Edits to a minibinder against an ArsR family regulator

The target is an ArsR family transcriptional regulator from Aeromicrobium marinum.

Target sequence: MADPTRSRLLMALLEGPAYPGDLARDLDLTRPNVSNHLACLRDCGIVVAEPEGRHTRYAVADPHLAGSLIALIDVTLAVDDSAPCIDKECVLPGCGSQGASA

Starting binder sequence: QSRRERLLIILIELLFPILSGFPPRENMSEEEAREYFRKNGYSKRLARALRELRKAGFSPSKRKALYEKAKELRKSLSSKERISIIEKIYKFLQ

Predicted starting complex, target first:
């Protein structure tokens, strides 16, 4: 099961590049905890570390990954949760509860 | 915040099987692809992701929209771009 702290950090980095100190403050985490999780994300290739003098800035490494996740998040914000699925060709489990032709 | 944190994980779990592609080889028949995904669990991963969305309270219309957006994203990405994303996501889900 993925660590929730790691997903919190990734969510924040989807909003833009950030420094470990700012991430720790904004998410109410310790700096060592943030640094450990950022290292894991970097080892996975999800983020890159960019040195800026004494500081290191982290950003999502792959703009296509970032764009894909942002697009999916935007769908969760745009689609009305109370609206029923009216697509009669929908084959997804639980869609419309009446997806008989699926 | 817990819902948002879990949301990102679920979205990544949805994106992974869709980007992994059908079929895994260019000339694989639909029957071969279906068997390959059944044997390797890709269809189980997709079904799990959709089940987790339902358990998270997402309506059928939202789950449909997410599925369709993920398929659209797959079509818009080159094979190289998809492979790069898949490798990173796989390591992340470990």
């Amino acid at each position: 099961m993925a660590d929730p702290t790691r997903s919190r950090l990734l969510m924040a980095l989807l909003e833009g590049p950030a420094y470990p100190g700012d991430l720790a403050r904004d998410l109410d985490l310790t700096r060592p905890n943030v640094s450990n999780h950022l290292a894991c994300l970097r080892d996975c290739g999800i983020v890159v570390a960019e040195p800026e003098g004494r500081h290191t800035r982290y950003a999502v490494a792959d703009p296509h990954l970032a764009g894909s996740l942002i697009a999916l998040i935007d769908v969760t914000l745009a689609v009305d949760d109370s609206a029923p699925c009216i697509d009669k060709e929908c084959v997804l489990p639980g869609c419309g509860s009446q997806g008989a032709s699926a | 915040q817990s819902r948002r944190e879990r949301l990102l994980i679920i979205l990544i779990e949805l994106l992974f099987p869709i980007l992994s592609g059908f079929p895994p080889r260019e000339n694989m028949s639909e029957e071969e692809a279906r068997e390959y995904f059944r044997k390797n669990g890709y269809s189980k991963r997709l079904a799990r992701a959709l089940r987790e969305l339902r358990k998270a309270g997402f309506s059928p219309s939202k789950r449909k929209a997410l599925y369709e957006k993920a398929k659209e994203l797959r079509k818009s990405l080159s094979s190289k771009e998809r492979i790069s994303i898949i490798e990173k996501i796989y390591k992340f889900l470990q």

All structures and binding effects are computed rather than measured, and may be mistaken.

The first mutant, F58G+A70G, is in short predicted to be far worse than the starting design, which remains the running best. Binder Phe58 originally rests against target Thr76, and binder Ala70 grazes target Leu72. The mutant cannot be placed reliably on the target. Glycine may loosen the loop at 58 or helix 4 at 70, but the two effects are not separated.

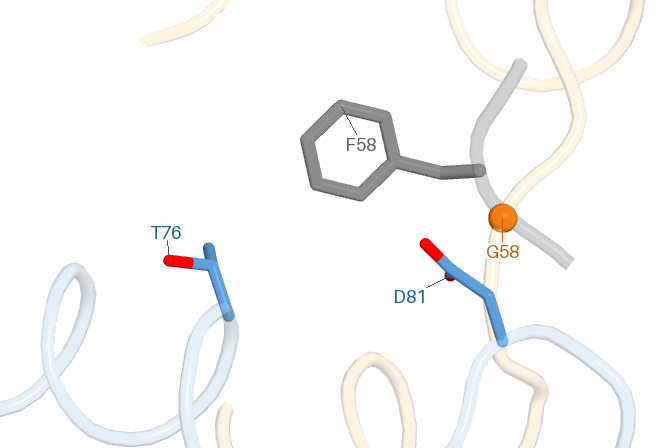
F58G overlaid on the earlier pose, with the old side chain gray, the new residue orange, and target Thr76 and Asp81 blue. In every panel, a dashed line is a polar contact in that particular model; only those that persist from model to model count as bonds in the text.

One would expect R3F+L11K+A65Q to bind far more weakly than the running best. Binder Leu11 lies against target Leu72 and Ile73, whereas binder Arg3 and Ala65 make little or no contact. No dependable binding arrangement emerges, plausibly because lysine brings a charge into a hydrophobic patch.

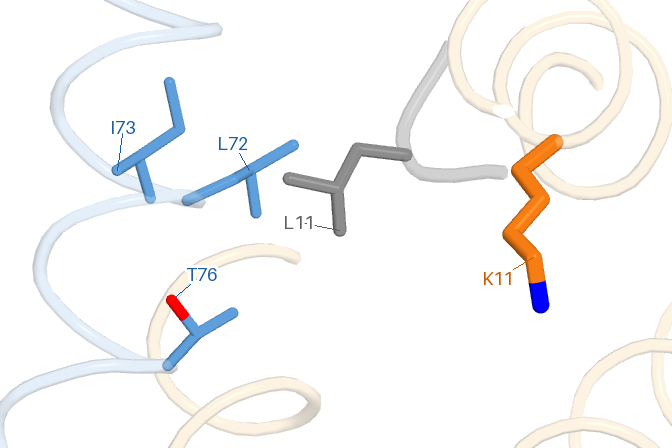
L11K overlaid on the earlier pose, with target Leu72, Ile73 and Thr76.

Against the target, E81R is predicted to perform far worse than the running best. Glu81, in binder helix 5, hydrogen-bonds to target His64, and this edit alone leaves the complex uncertain. The longer, positive arginine probably cannot replace glutamate as a partner for the histidine.

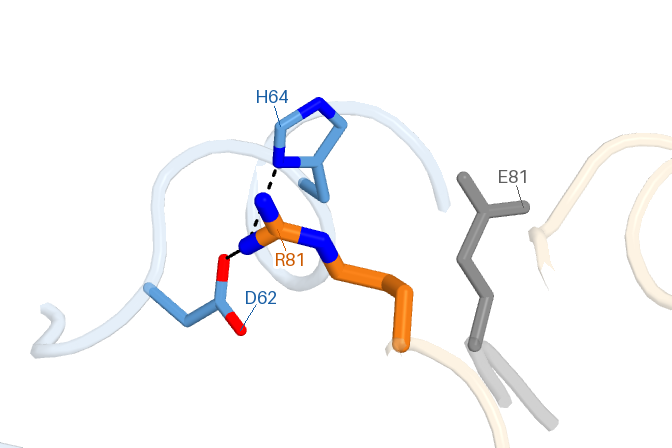
E81R with target Asp62 and His64.

With L11Y+S84K, the binder is predicted to hold the target less firmly. Binder Tyr11 keeps the contacts with target Leu72 and Ile73 and adds a hydrogen bond to target Thr76, which binder Leu7 no longer touches. Binder Lys84 loses the serine's hydrogen bond to target Asp62. Either loss could outweigh the new bond.

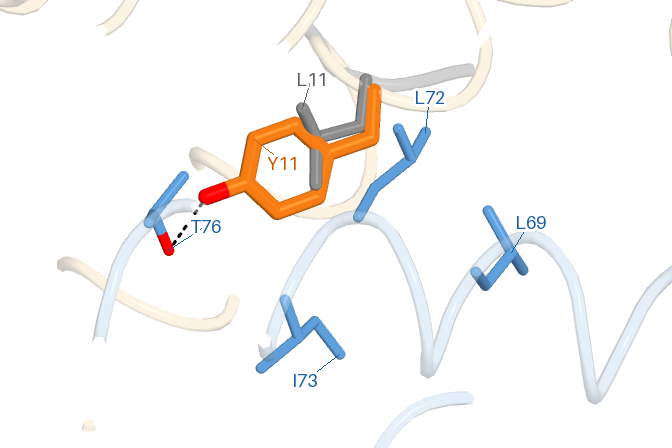
L11Y with target Leu69, Leu72, Ile73 and Thr76.

After P17A+L46I+F58V, the modelled binder holds on more tightly, and this mutant becomes the running best. Binder positions 17 and 46 make no lasting target contact before or after, and Val58 gives up the contact with target Thr76. Among other shifts, binder Leu15 trades target Leu72 for Ser68. The contacts do not explain the gain, although the ring at 58 appears dispensable.

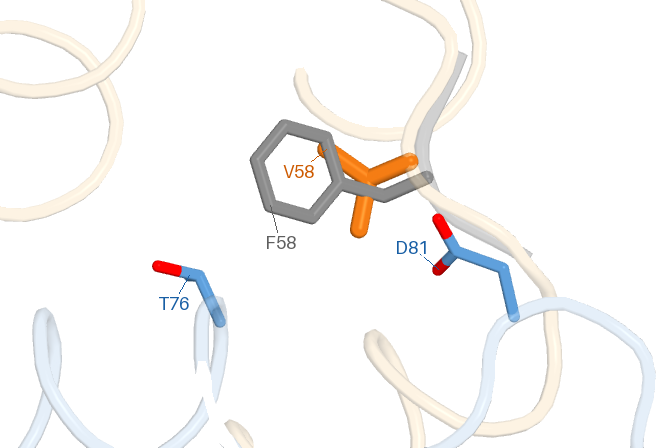
F58V with target Thr76 and Asp81.

Summed up briefly, the prediction for F92R is far worse. Phe92, in binder helix 5, sits among target Leu10, Leu41 and Ile46 and also touches target Ala2 and Arg6. Arginine yields no reliable complex, probably because its charge suits neither the hydrophobic pocket nor the neighbouring target arginine.

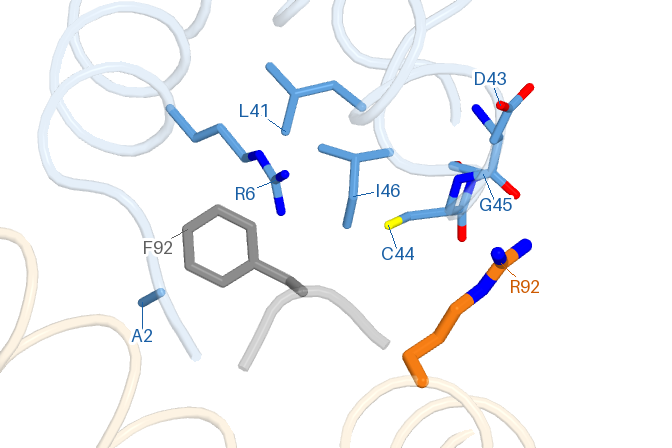
F92R overlaid on the earlier pose, with target Arg6, Leu41 and Ile46.

One would expect E5R to bind more weakly than the running best. Glu5, in binder helix 1, forms a salt bridge with target Arg8. The new arginine still touches that residue, so the likely cause is attraction turning into repulsion.

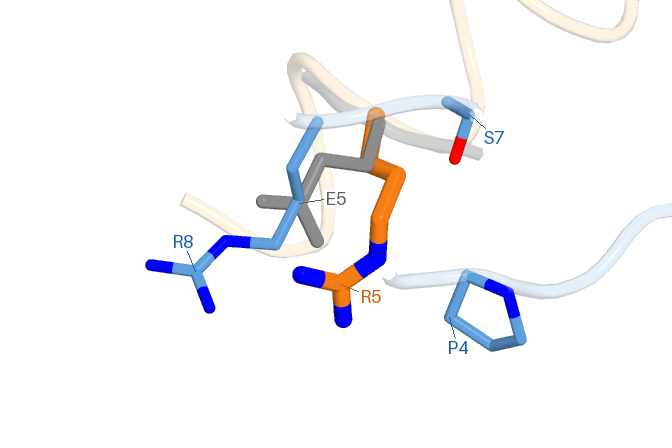
E5R with target Pro4, Ser7 and Arg8.

The E5Y+S59N+K91Q form is computed to perform worse than the running best. Binder Tyr5 lies against target Pro4 and Ser7, with no salt bridge to target Arg8. Binder Asn59 loses the serine's hydrogen bond to target Asp81, while binder Gln91 keeps the contact with target Cys44. The lost polar pairings are plausible causes, though neither is isolated here.

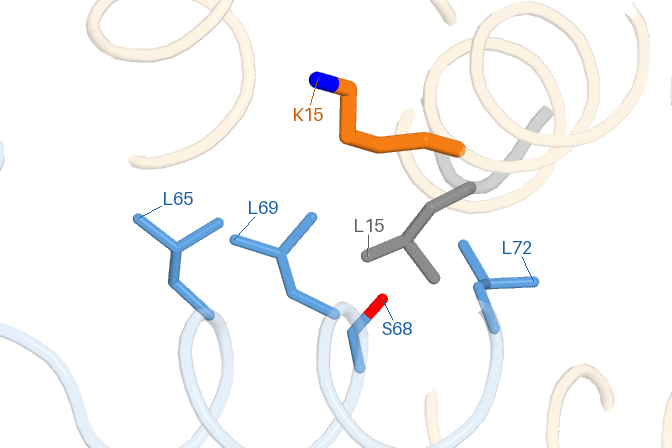
E5Y with target Pro4 and Ser7, the old binder overlaid on the new pose.

With S61K+L66F+L73F, the binder is predicted to hold the target far less firmly. Binder Ser61 hydrogen-bonds to the backbone of target Ala83, and binder Leu66 and Leu73 lie along the target helix around Leu72. No reliable complex forms, perhaps because the rings crowd that surface.

L15K+P60V+L93S, tried directly after E5R on the same running best, is likewise predicted to hold far less firmly. Binder Leu15 touches target Ser68 and Leu69, while binder Pro60 and Leu93 make little or no contact. The placement becomes uncertain, possibly because Lys15 buries a charge.

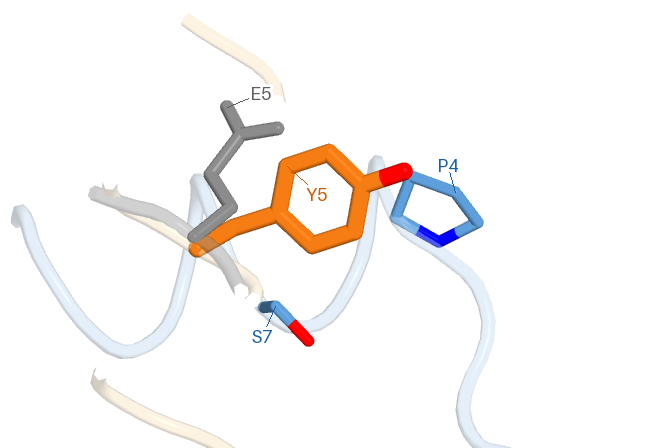
E5Y with target Pro4 and Ser7 (the preceding close-up, contrary to its caption, shows L15K with target Leu65, Ser68, Leu69 and Leu72).



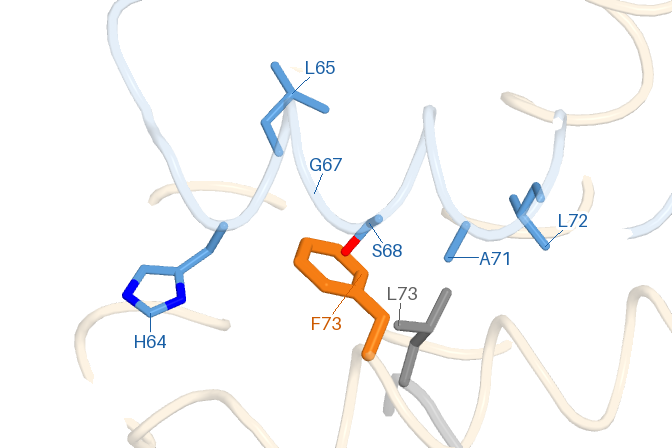
L73F overlaid on the earlier pose, with target Ser68, Ala71 and Leu72.

After E13K+R34E, the binder is predicted to hold on more tightly, and this mutant becomes the running best. Neither position, in binder helices 1 and 2, steadily touches the target before or after, and binder Ser61 loses its bond to target Ala83. The contacts leave the gain unexplained.

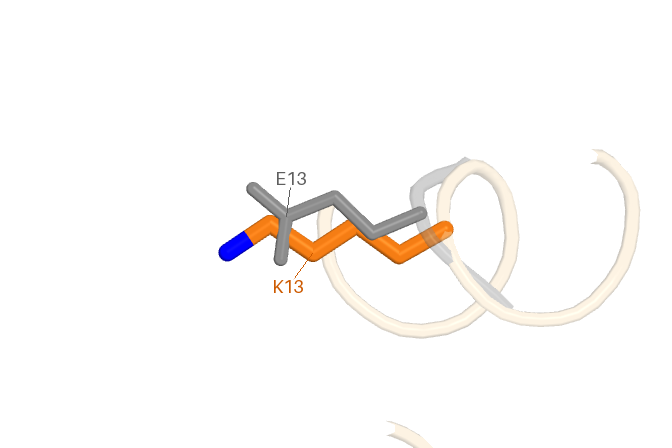
E13K, with no target residue close enough to draw.

In a word, the prediction for L7F+F92W is worse. Binder Phe7 touches target Thr76 as leucine did. Binder Trp92 keeps target Leu10 and Leu41 and reaches Arg6, Ser7 and Cys44, but loses Ile46. The larger ring may fit the pocket less well, though L7F could also be responsible.

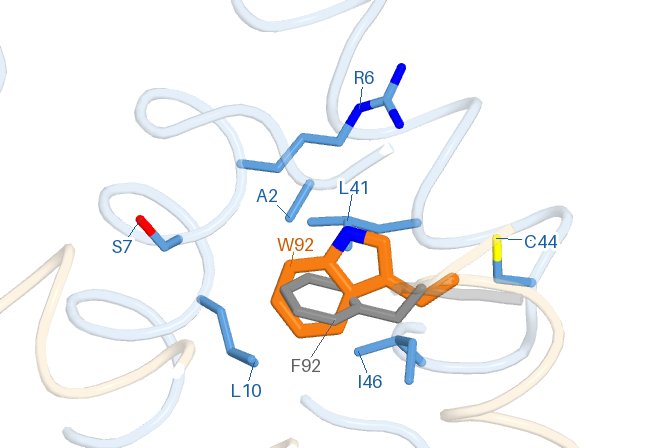
F92W with target Arg6, Leu10, Leu41, Cys44 and Ile46.

One would expect L50E+L66F+Y67K to bind far more weakly than the running best. Binder Leu50 touches target Leu92, binder Leu66 meets target Leu72, Val75 and Thr76, and binder Tyr67 has no lasting contact. The mutant has no dependable placement. Charge at 50 or bulk at 66 could explain this, but neither is tested alone.

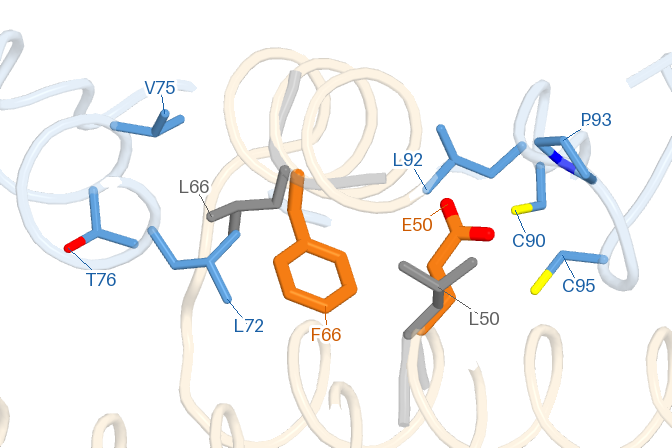
L66F and L50E overlaid on the earlier pose, with target Leu72, Val75, Thr76 and Leu92.

Against the target, L73T is predicted to perform on a par with the running best, and it is not kept. The smaller threonine in binder helix 4 retains target Ser68 but loses Ala71 and Leu72, suggesting that those two contacts add little.

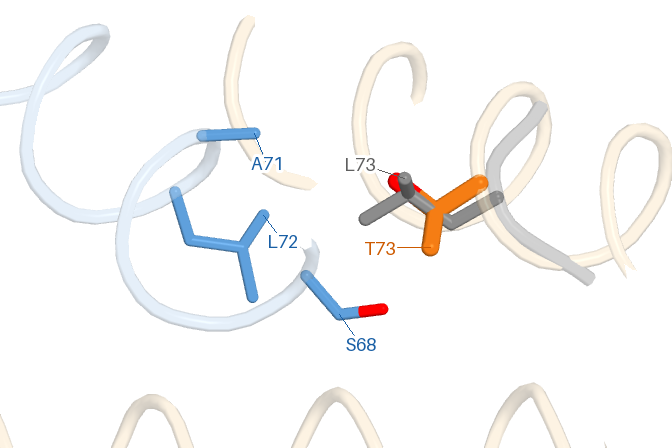
L73T with target Ser68, Ala71 and Leu72.

With I89L, the modelled binder holds the target more firmly and becomes the running best. Both side chains reach target Leu65 from binder helix 5, and binder Lys88 loses a salt bridge to target Asp62. The contacts show no clear reason for the gain, although leucine's shape or greater helix preference may help.

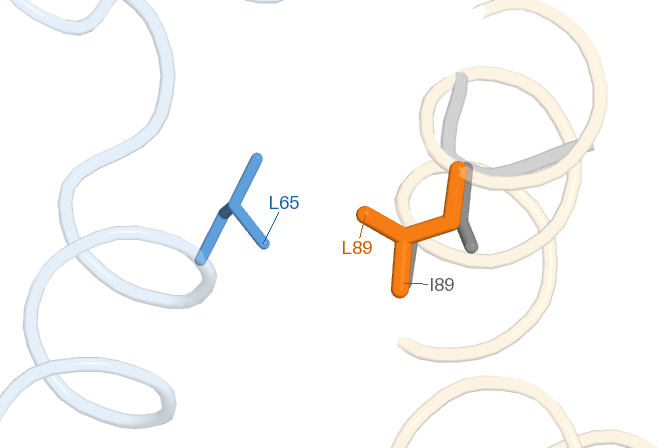
I89L with target Leu65.

After F16M+P23G+A47L, the binder is predicted to hold on about as tightly as the running best, and the edits are not kept. Binder positions 16 and 23 still lack steady target contacts, and Leu47 touches target Pro93 as alanine did. Binder Arg3 and Lys88 gain salt bridges while Ile9 and Ile12 lose packing, changes that may offset each other.

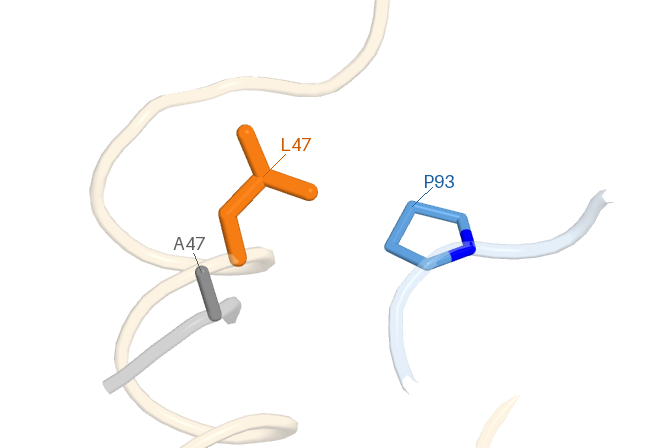
A47L with target Pro93.

The overall best design carries E13K+P17A+R34E+L46I+F58V+I89L. It is predicted to bind far better than the start, with a confidently modelled interface.

Final binder sequence: QSRRERLLIILIKLLFAILSGFPPRENMSEEEAEEYFRKNGYSKRIARALRELRKAGVSPSKRKALYEKAKELRKSLSSKERISIIEKLYKFLQ

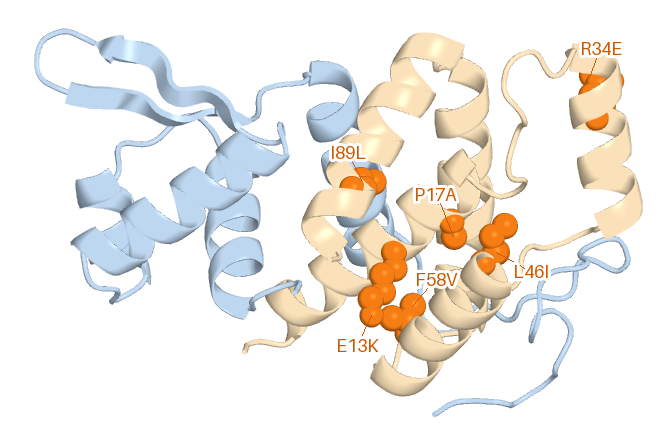
The final complex, with the target pale blue, the binder pale orange and the changed side chains as orange spheres.

The predictions favor a hydrophobic binder face edged by matched polar groups. Binder Leu11, Leu15 and Leu66 cover the target helix from Ser68 to Thr76, and leucine appears the safest choice at each, though these positions change only alongside others. Single edits support phenylalanine at binder position 92 for the pocket of target Leu10, Leu41 and Ile46, leucine at 89 against target Leu65, and glutamates at 5 and 81 facing target Arg8 and His64. Binder Ser59 may also be worth keeping for its bond to target Asp81. Binder positions 58 and 73 tolerate the smaller valine and threonine. The predictions disfavor arginine at 5, 81 or 92 and, less certainly, other charges on the hydrophobic face, larger rings at 11, 66 or 92, and glycine within helix 4.